# Side-chain swaps in a nanobody against a DUF1659 protein

The target is a DUF1659 domain-containing protein from Bacillota.

Target sequence: MSTYTLRRSCRLIDERKNKLDVEYFLIEEFSLKEQCKTYGIKVETRENGKLTDTCSVSDVSVKQDEAIYILEKMADYEVTAVTARDVIEDMAL

Starting nanobody, numbered sequentially along the chain: QVQLQESGGGLVQAGGSLRLSCAASGSPVSTYAITWYRQAPGKQREWVATMFPNGNALYASSVEGRFTLSRDNAKNTVYLQMNSLKPEDTAVYYCNLYRSGTHYWGQGTQVTVSS

Backbone model:
């Protein structure tokens, strides 16, 4: 069973004045692969209120504070769903 | 119809610098994320850096501090300034624009860093 908790959000405005909303969720779930509770990150991108892209990365860390740190850095840099997996994989070593 | 053209690659000695260009047509570079990837022979494609619409840039840890993105909206071009180049940076560099569910790729430009 997975639990999704909204932790951060941001709003971007493109040159066409369209509103791009980005939401960052912490995923909590039991990983059969790791045999313990693990933490992941989900990013949702909405254009003018419509969900246009989503990215979920499970098992980012077994430590909640590590996953939250990565999530908050992503939000600070306004990372959208399209690049989220690349960024997460680079930061989670 | 979106088209991307990379240029500026070449052969350079370690420690040297190159500036790559990604010129776009059919879409403003300021509206969508522009991403540089690179691929060395026999390896998977690797994320390098992304310029976001608001002008923020994010870099892979392997290049942060050495590579810098910039954007010229009048020329509809994104630049990747690569300093302190290492042999490990040798790859074909591709730019990518992501628009409404579709990735647009350039043909790539070869960067070779000799030791």
């Amino acid at each position: 069973m997975s639990t999704y908790t909204l932790r951060r959000s941001c709003r971007l405005i493109d040159e066409r004045k369209n509103k791009l909303d980005v939401e960052y969720f912490l995923i909590e779930e039991f990983s059969l692969k790791e045999q313990c509770k693990t933490y992941g990150i989900k990013v949702e991108t909405r254009e003018n209120g419509k969900l246009t892209d989503t990215c979920s990365v499970s098992d980012v860390s077994v430590k909640q504070d590590e996953a939250i740190y990565i999530l908050e850095k992503m939000a600070d840099y306004e990372v959208t769903a399209v690049t989220a997996r690349d960024v997460i994989e680079d930061m989670a070593l | 119809q979106v088209q991307l053209q990379e240029s500026g690659g070449g052969l350079v000695q370690a420690g040297g610098s190159l500036r790559l260009s990604c010129a776009a047509s059919g879409s403003p570079v300021s509206t969508y994320a522009i991403t540089w990837y690179r691929q060395a022979p026999g390896k998977q494609r690797e994320w390098v850096a992304t310029m976001f619409p608001n002008g923020n840039a994010l870099y892979a840890s392997s290049v942060e501090g050495r590579f810098t993105l910039s954007r010229d909206n009048a020329k509809n071009t994104v630049y990747l300034q690569m300093n302190s180049l290492k042999p490990e940076d040798t790859a074909v560099y591709y730019c990518n624009l992501y628009r409404s569910g579709t990735h647009y790729w350039g043909q790539g430009t070869q960067v070779t860093v000799s030791s």

All structures and binding outcomes here come from computation, and none has been measured.

## N54A

Introducing N54A into the binder's CDR2 lowers its predicted affinity for the target. The swap trims asparagine to a methyl group, removing an amide that can both donate and accept hydrogen bonds. Neither the starting nanobody nor this variant docks convincingly, so we cannot point to a lost contact. The starting sequence remains the working design.

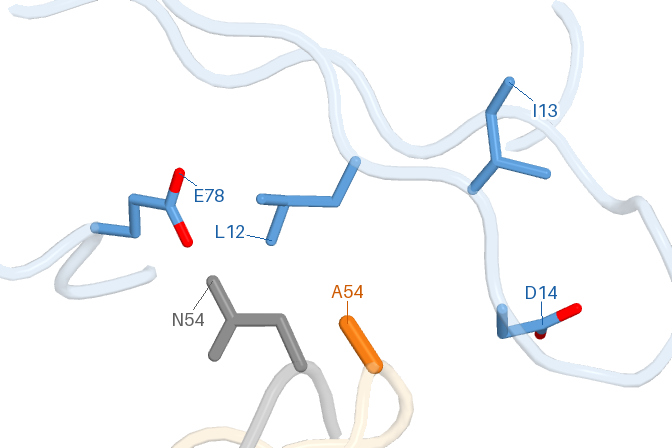
N54A near target Leu12, Ile13, Asp14 and Glu78, with the old side chain in gray, the new one in orange and target residues in blue. These views use one predicted model apiece and draw its polar contacts as dashes; the discussion ignores those that don't recur across predictions.

## Y32R

With Y32R in place, the binder is predicted to underperform the working design. An aromatic ring in CDR1 gives way to a flexible, positively charged side chain. The target is rich in acidic residues, but this added charge does not produce a reliable pose, and there are no contacts to explain the decline.

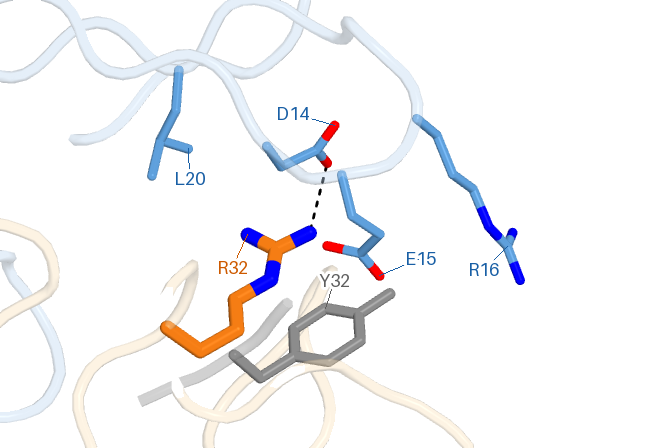
Y32R on the binder, shown with target Asp14, Glu15, Arg16 and Leu20.

## N54F

The computed effect of N54F on binding is detrimental. Phenylalanine offers a broad hydrophobic face in CDR2 but, like alanine, gives up the amide's hydrogen bonding. The binder's placement stays uncertain, and Asn54 is kept.

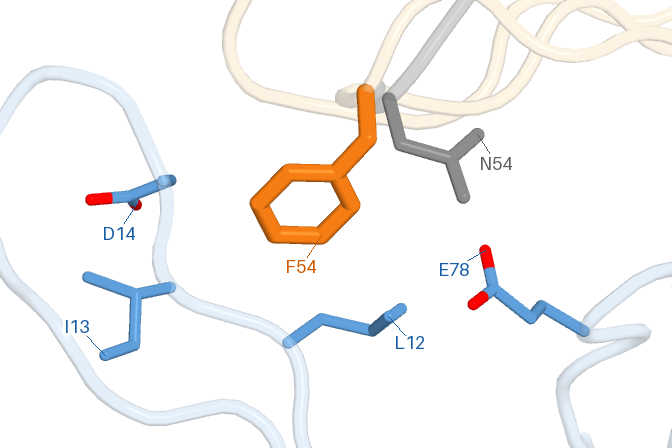
N54F beside Leu12, Ile13, Asp14 and Glu78 of the target.

## N54Q

N54Q is flagged as probably looser than the working design in the predictions. Glutamine keeps the amide and moves it out by a methylene, so simply having that group is not enough. Reach or backbone preference may matter, though without a dependable complex we cannot tell which.

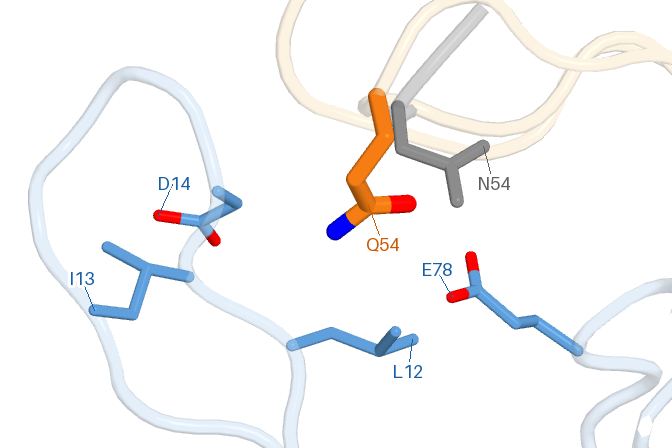
The N54Q swap, with target Leu12, Ile13, Asp14 and Glu78.

## P28L

Carrying P28L, the nanobody is expected to be a weaker binder than the working design. Proline restricts the backbone near the start of CDR1, and leucine relaxes that restriction while adding greasy surface. A floppier loop could be the cost, but the docking is too uncertain to show it.

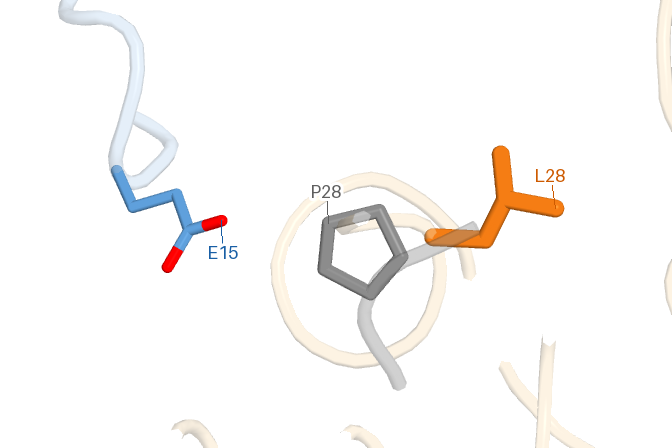
Binder swap P28L and target Glu15.

## T50A

If T50A is tested, it should come out level with the working design, going by the prediction. The binder loses a hydroxyl and a methyl at the base of CDR2. Since neither version finds a well-defined position on the target, the tie says little about what threonine might do in a formed interface. Thr50 stays.

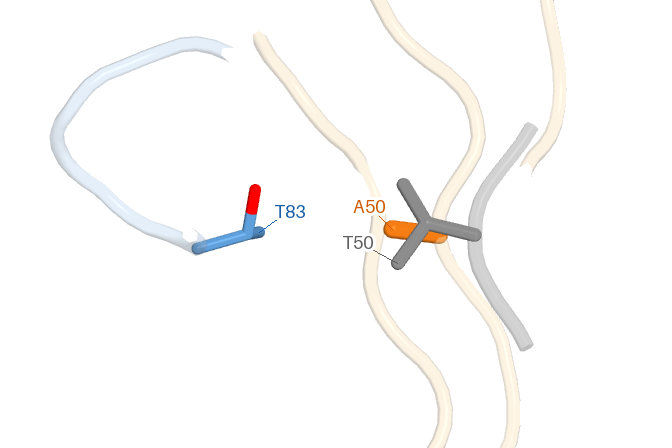
Binder swap T50A alongside target Thr83.

## N54Y

Introducing N54Y lowers the binder's modelled affinity. Tyrosine adds a hydrogen-bonding hydroxyl to the ring already tried in this CDR2 position, but that group sits much farther from the backbone than asparagine's amide. Again no trustworthy pose emerges to account for the result.

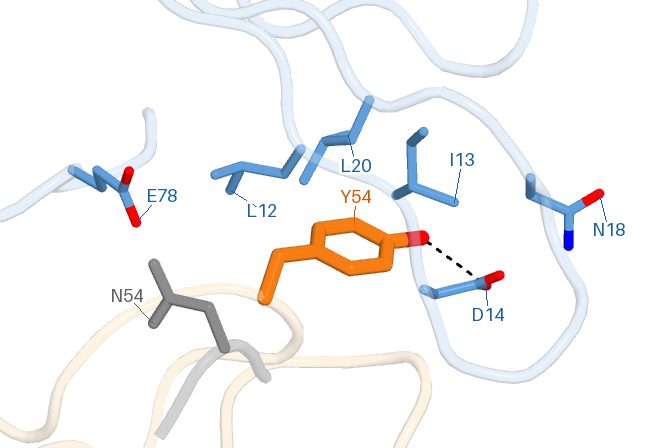
N54Y with target residues Leu12, Ile13, Asp14, Asn18, Leu20 and Glu78.

## N56K

With N56K in place, the binder falls behind the working design in the calculation. A short, neutral side chain in CDR2 becomes a long cationic one. Lysine can pair with carboxylates if it is held near them, but the complex remains unresolved and no such pairing can be assigned.

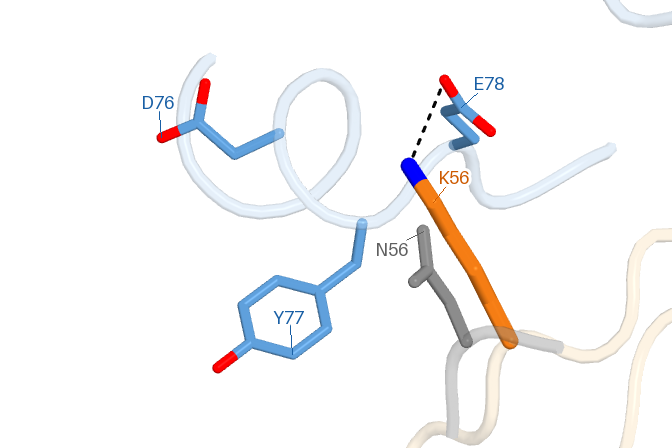
N56K shown against target Asp76, Tyr77 and Glu78.

## F52A

The predicted effect of F52A on binding is unfavorable. Removing the phenyl ring takes a large hydrophobic surface out of CDR2. That ring might serve either the interface or the loop's own structure, and the ill-defined docking cannot distinguish the two. Phe52 is retained.

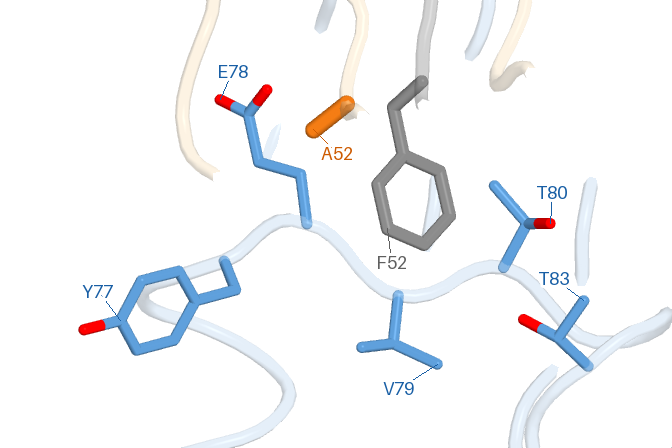
Binder swap F52A with target Tyr77, Glu78, Val79, Thr80 and Thr83.

## N54L

The prediction flags N54L as probably looser than the working design. Leucine is close to asparagine in size and branches at the same carbon, but it is entirely nonpolar. Matching the shape is apparently insufficient in this part of CDR2, although the binder still has no settled position from which to read contacts.

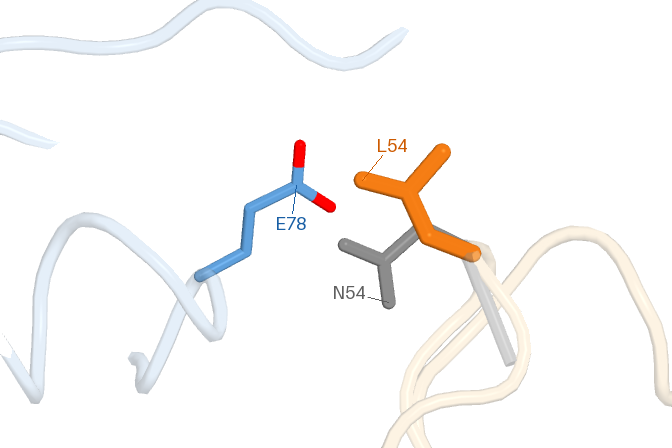
N54L near target Glu78, with the old binder superposed on the new pose.

## N56T

Carrying N56T, the nanobody is probably a weaker binder than the working design, as modelled. Threonine keeps this CDR2 position small and polar but replaces the amide with a hydroxyl on a branched beta carbon. The pose is still unreliable and leaves the result unexplained. None of the swaps so far is carried forward.

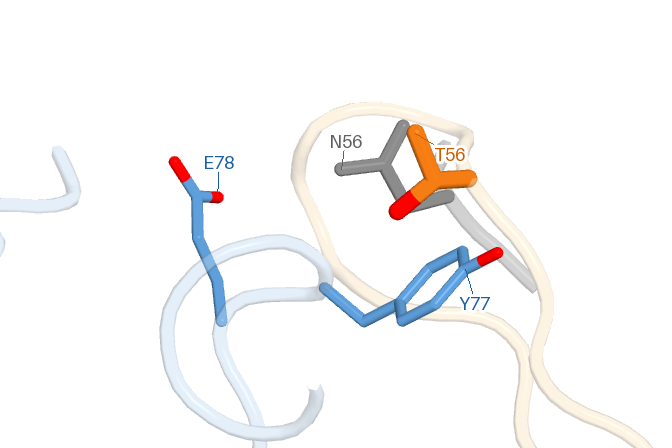
N56T next to the target's Tyr77 and Glu78.

## P53I

If P53I is tested, it is predicted to come out far ahead of the working design. With proline at this CDR2 position, the binder has no credible docking arrangement. With isoleucine it takes up a defined one, in which Ile53 lies against Leu12, Asp14 and Leu20 on the target's strands.

The target's leucines offer a hydrophobic patch, and a branched aliphatic side chain is a natural partner for it. Removing the proline ring also frees the backbone, which may help CDR2 settle. The swap changes both things at once, so we cannot apportion the gain between them. P53I becomes the working design.

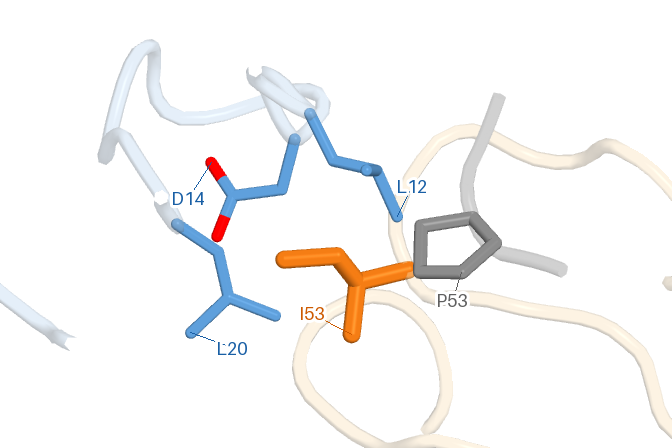
Binder swap P53I with target Leu12, Asp14 and Leu20.

## N54V

Introducing N54V into the new working design sharply lowers its predicted affinity. This time we can see what the binder's Asn54 is doing: it rests against target Leu12 and hydrogen-bonds to target Glu78. With valine, the defined pose is lost altogether.

Valine's side chain cannot donate a hydrogen bond, and its beta branching disfavors some turn conformations that asparagine adopts easily. A need for a short polar group, a particular backbone shape, or both would also fit the earlier results with alanine, phenylalanine, glutamine, tyrosine and leucine, though those were tried without Ile53. Asn54 stays.

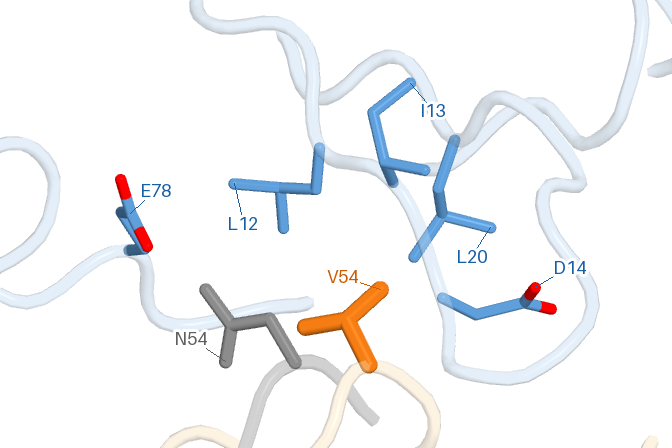
N54V among target Leu12, Ile13, Asp14, Leu20 and Glu78.

## A33E

With A33E in place, the binder is predicted to outperform the working design. Ala33, in CDR1, only grazes target Val82. Glutamate reaches farther and hydrogen-bonds to target Thr80 and Thr83, where a loop runs into a helix. Threonine hydroxyls are good donors to a carboxylate, which probably explains why an extra negative charge suits this spot on an acidic protein.

The rest of the interface shifts too. Binder Ser30 gains a hydrogen bond to target Glu15, while binder Arg71 loses its salt bridge to that residue. The binder also gives up Trp47's contact with target Thr83 and Asn56's hydrogen bond to target Glu78. The balance is still favorable, and A33E joins P53I in the working design.

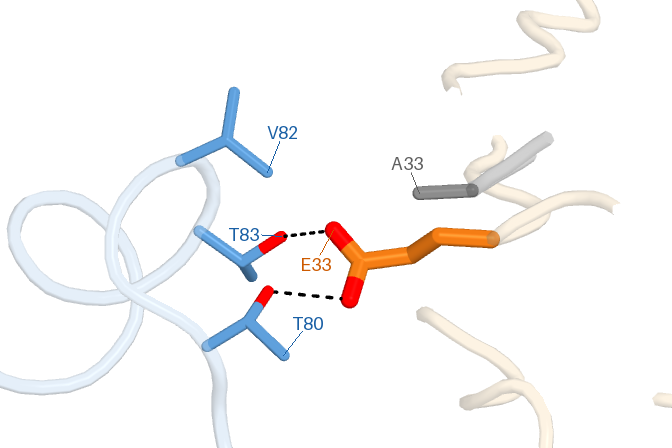
A33E with the target's Thr80, Val82 and Thr83.

## L58V

The computed effect of L58V on binding is favorable. Leu58, at the far end of the binder's CDR2, contacts target Tyr77 and Val87, both in helices. The shorter valine keeps Tyr77 and lets go of Val87.

The gains appear elsewhere in CDR2. Binder Phe52 now sits against target Leu12 and Thr80, and binder Asn56 recovers its hydrogen bond to target Glu78. My reading is that a smaller side chain at position 58 lets the whole loop seat better, which is worth more than the contact it surrenders. L58V is carried forward with P53I and A33E.

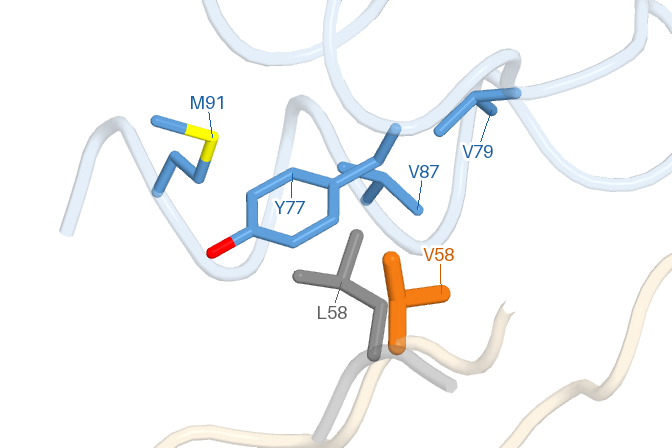
L58V facing target Tyr77, Val79, Val87 and Met91.

## Y98K

Y98K is flagged as probably much looser than the working design in the predictions. The binder's Tyr98, in CDR3, lies against target Asp53 and Val82 and hydrogen-bonds to that aspartate. Lysine keeps only the Val82 contact and, despite its charge, forms no salt bridge with Asp53.

Nearby, binder Ser100 loses its hydrogen bond to target Glu47. Binder Glu33 gains packing against target Thr80, and binder Tyr37 a hydrogen bond to target Asp86, but these do not compensate. The rigid ring and its hydroxyl seem to tie CDR3 to the target's strands in a way a flexible chain does not. Tyr98 is kept.

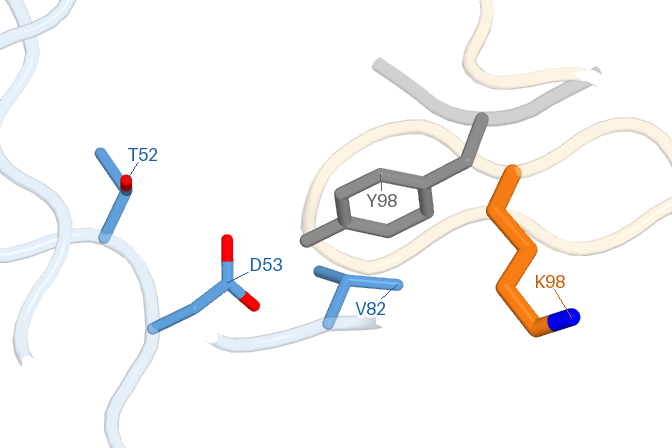
Binder swap Y98K with target Thr52, Asp53 and Val82.

## Y98R

Carrying Y98R, the nanobody is expected to be a weaker binder than the working design, though the drop is smaller than with lysine. Arginine keeps the contact with target Val82 and engages the same helix further, through a hydrogen bond to Thr83 and a salt bridge with Asp86. Binder Tyr37 again hydrogen-bonds to target Asp86, while binder Thr31 loses touch with target Arg16.

The new polar contacts may be what softens the loss. Both basic side chains abandon target Asp53, however, which suggests that tyrosine's span from strand to helix matters more than a salt bridge to the helix. The working design is unchanged.

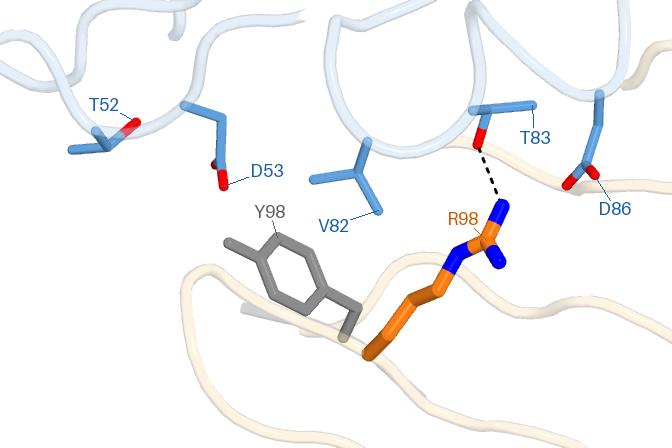
Binder swap Y98R with target Thr52, Asp53, Val82, Thr83 and Asp86.

## I53L

If I53L is tested, it should come out behind the working design, according to the model. Leucine touches the same target residues as isoleucine: Leu12, Asp14 and Leu20. The visible difference is next door in CDR2, where binder Phe52 loses its contact with target Leu12.

Moving the branch outward from the beta carbon probably changes how the side chain nests and how it positions its neighbor. Leucine is just as hydrophobic as isoleucine and is equally free of proline's ring, so shape appears to count here too. Ile53 stays.

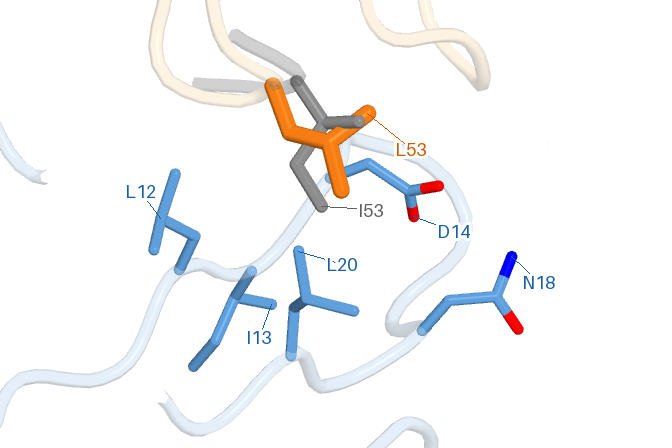
Binder swap I53L over target Leu12, Ile13, Asp14, Asn18 and Leu20.

## V58M

Introducing V58M lowers the binder's predicted affinity. Valine contacts only target Tyr77, whereas methionine also reaches Val87, as leucine did. Binder Arg99 gains salt bridges to target Asp14 and Glu47, but CDR2 loses some of its grip: Phe52 comes away from target Leu12 and Thr80, and Ile53 from Leu12.

Both longer side chains tried at position 58 thus touch Val87 while Phe52 lacks those same contacts. That supports the idea that extra length here props the loop away from its best fit. Val58 is retained.

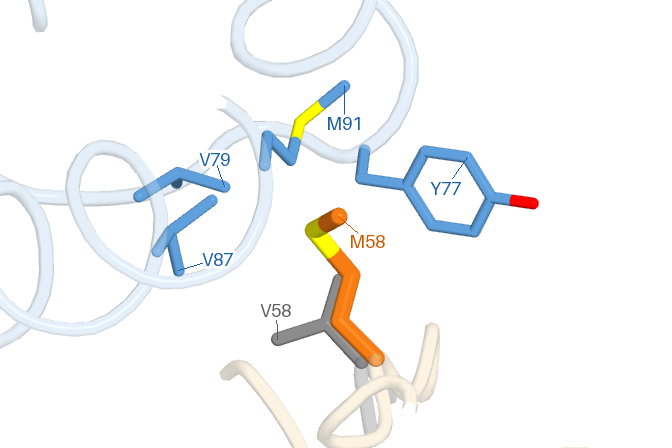
V58M beside target Tyr77, Val79, Val87 and Met91.

## The final design

The best design overall carries A33E/P53I/L58V. It is predicted to bind far better than the starting nanobody, and its interface is modelled with confidence.

Final sequence: QVQLQESGGGLVQAGGSLRLSCAASGSPVSTYEITWYRQAPGKQREWVATMFINGNAVYASSVEGRFTLSRDNAKNTVYLQMNSLKPEDTAVYYCNLYRSGTHYWGQGTQVTVSS

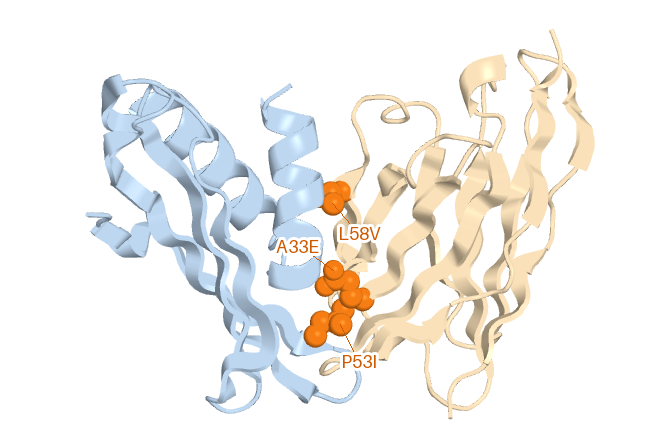
The whole final complex, with the target in pale blue, the binder in pale orange and the side chains changed by A33E/P53I/L58V as orange spheres.

## What this target wants from a binder

The predictions favor a closely fitted CDR2. Binder position 53 does best with isoleucine, a beta-branched hydrophobe, against target Leu12, Asp14 and Leu20. Beside it, the Phe52 ring covers target Leu12, Val79, Thr80 and Thr83. Asparagines at binder positions 54 and 56 hydrogen-bond to target Glu78, and position 58 prefers a compact valine against target Tyr77.

Outside CDR2, they favor a hydrogen-bond acceptor such as glutamate at binder position 33, reaching target Thr80 and Thr83, and tyrosine at position 98, spanning target Asp53 and Val82.

Other contacts complete the modelled interface, though the swaps do not establish their worth. Binder Trp47 lies along the target helix at Thr83, Asp86, Val87 and Asp90, with binder Thr50 touching Thr83 and Ser61 hydrogen-bonding to Asp90. Binder Ser30 and Asn73 meet target Glu15, Thr31 meets target Arg16, and Ser100 hydrogen-bonds to target Glu47.

The predictions argue against replacing the binder's Asn54, using proline or leucine at 53, lengthening the side chain at 58, or trading Tyr98 for a basic residue. They also disfavor the swaps tried at binder positions 28, 32, 52 and 56, although that evidence predates a defined pose. Adding positive charge simply because the target is acidic finds no support: the variants that gain salt bridges while losing packing are still predicted to bind more weakly.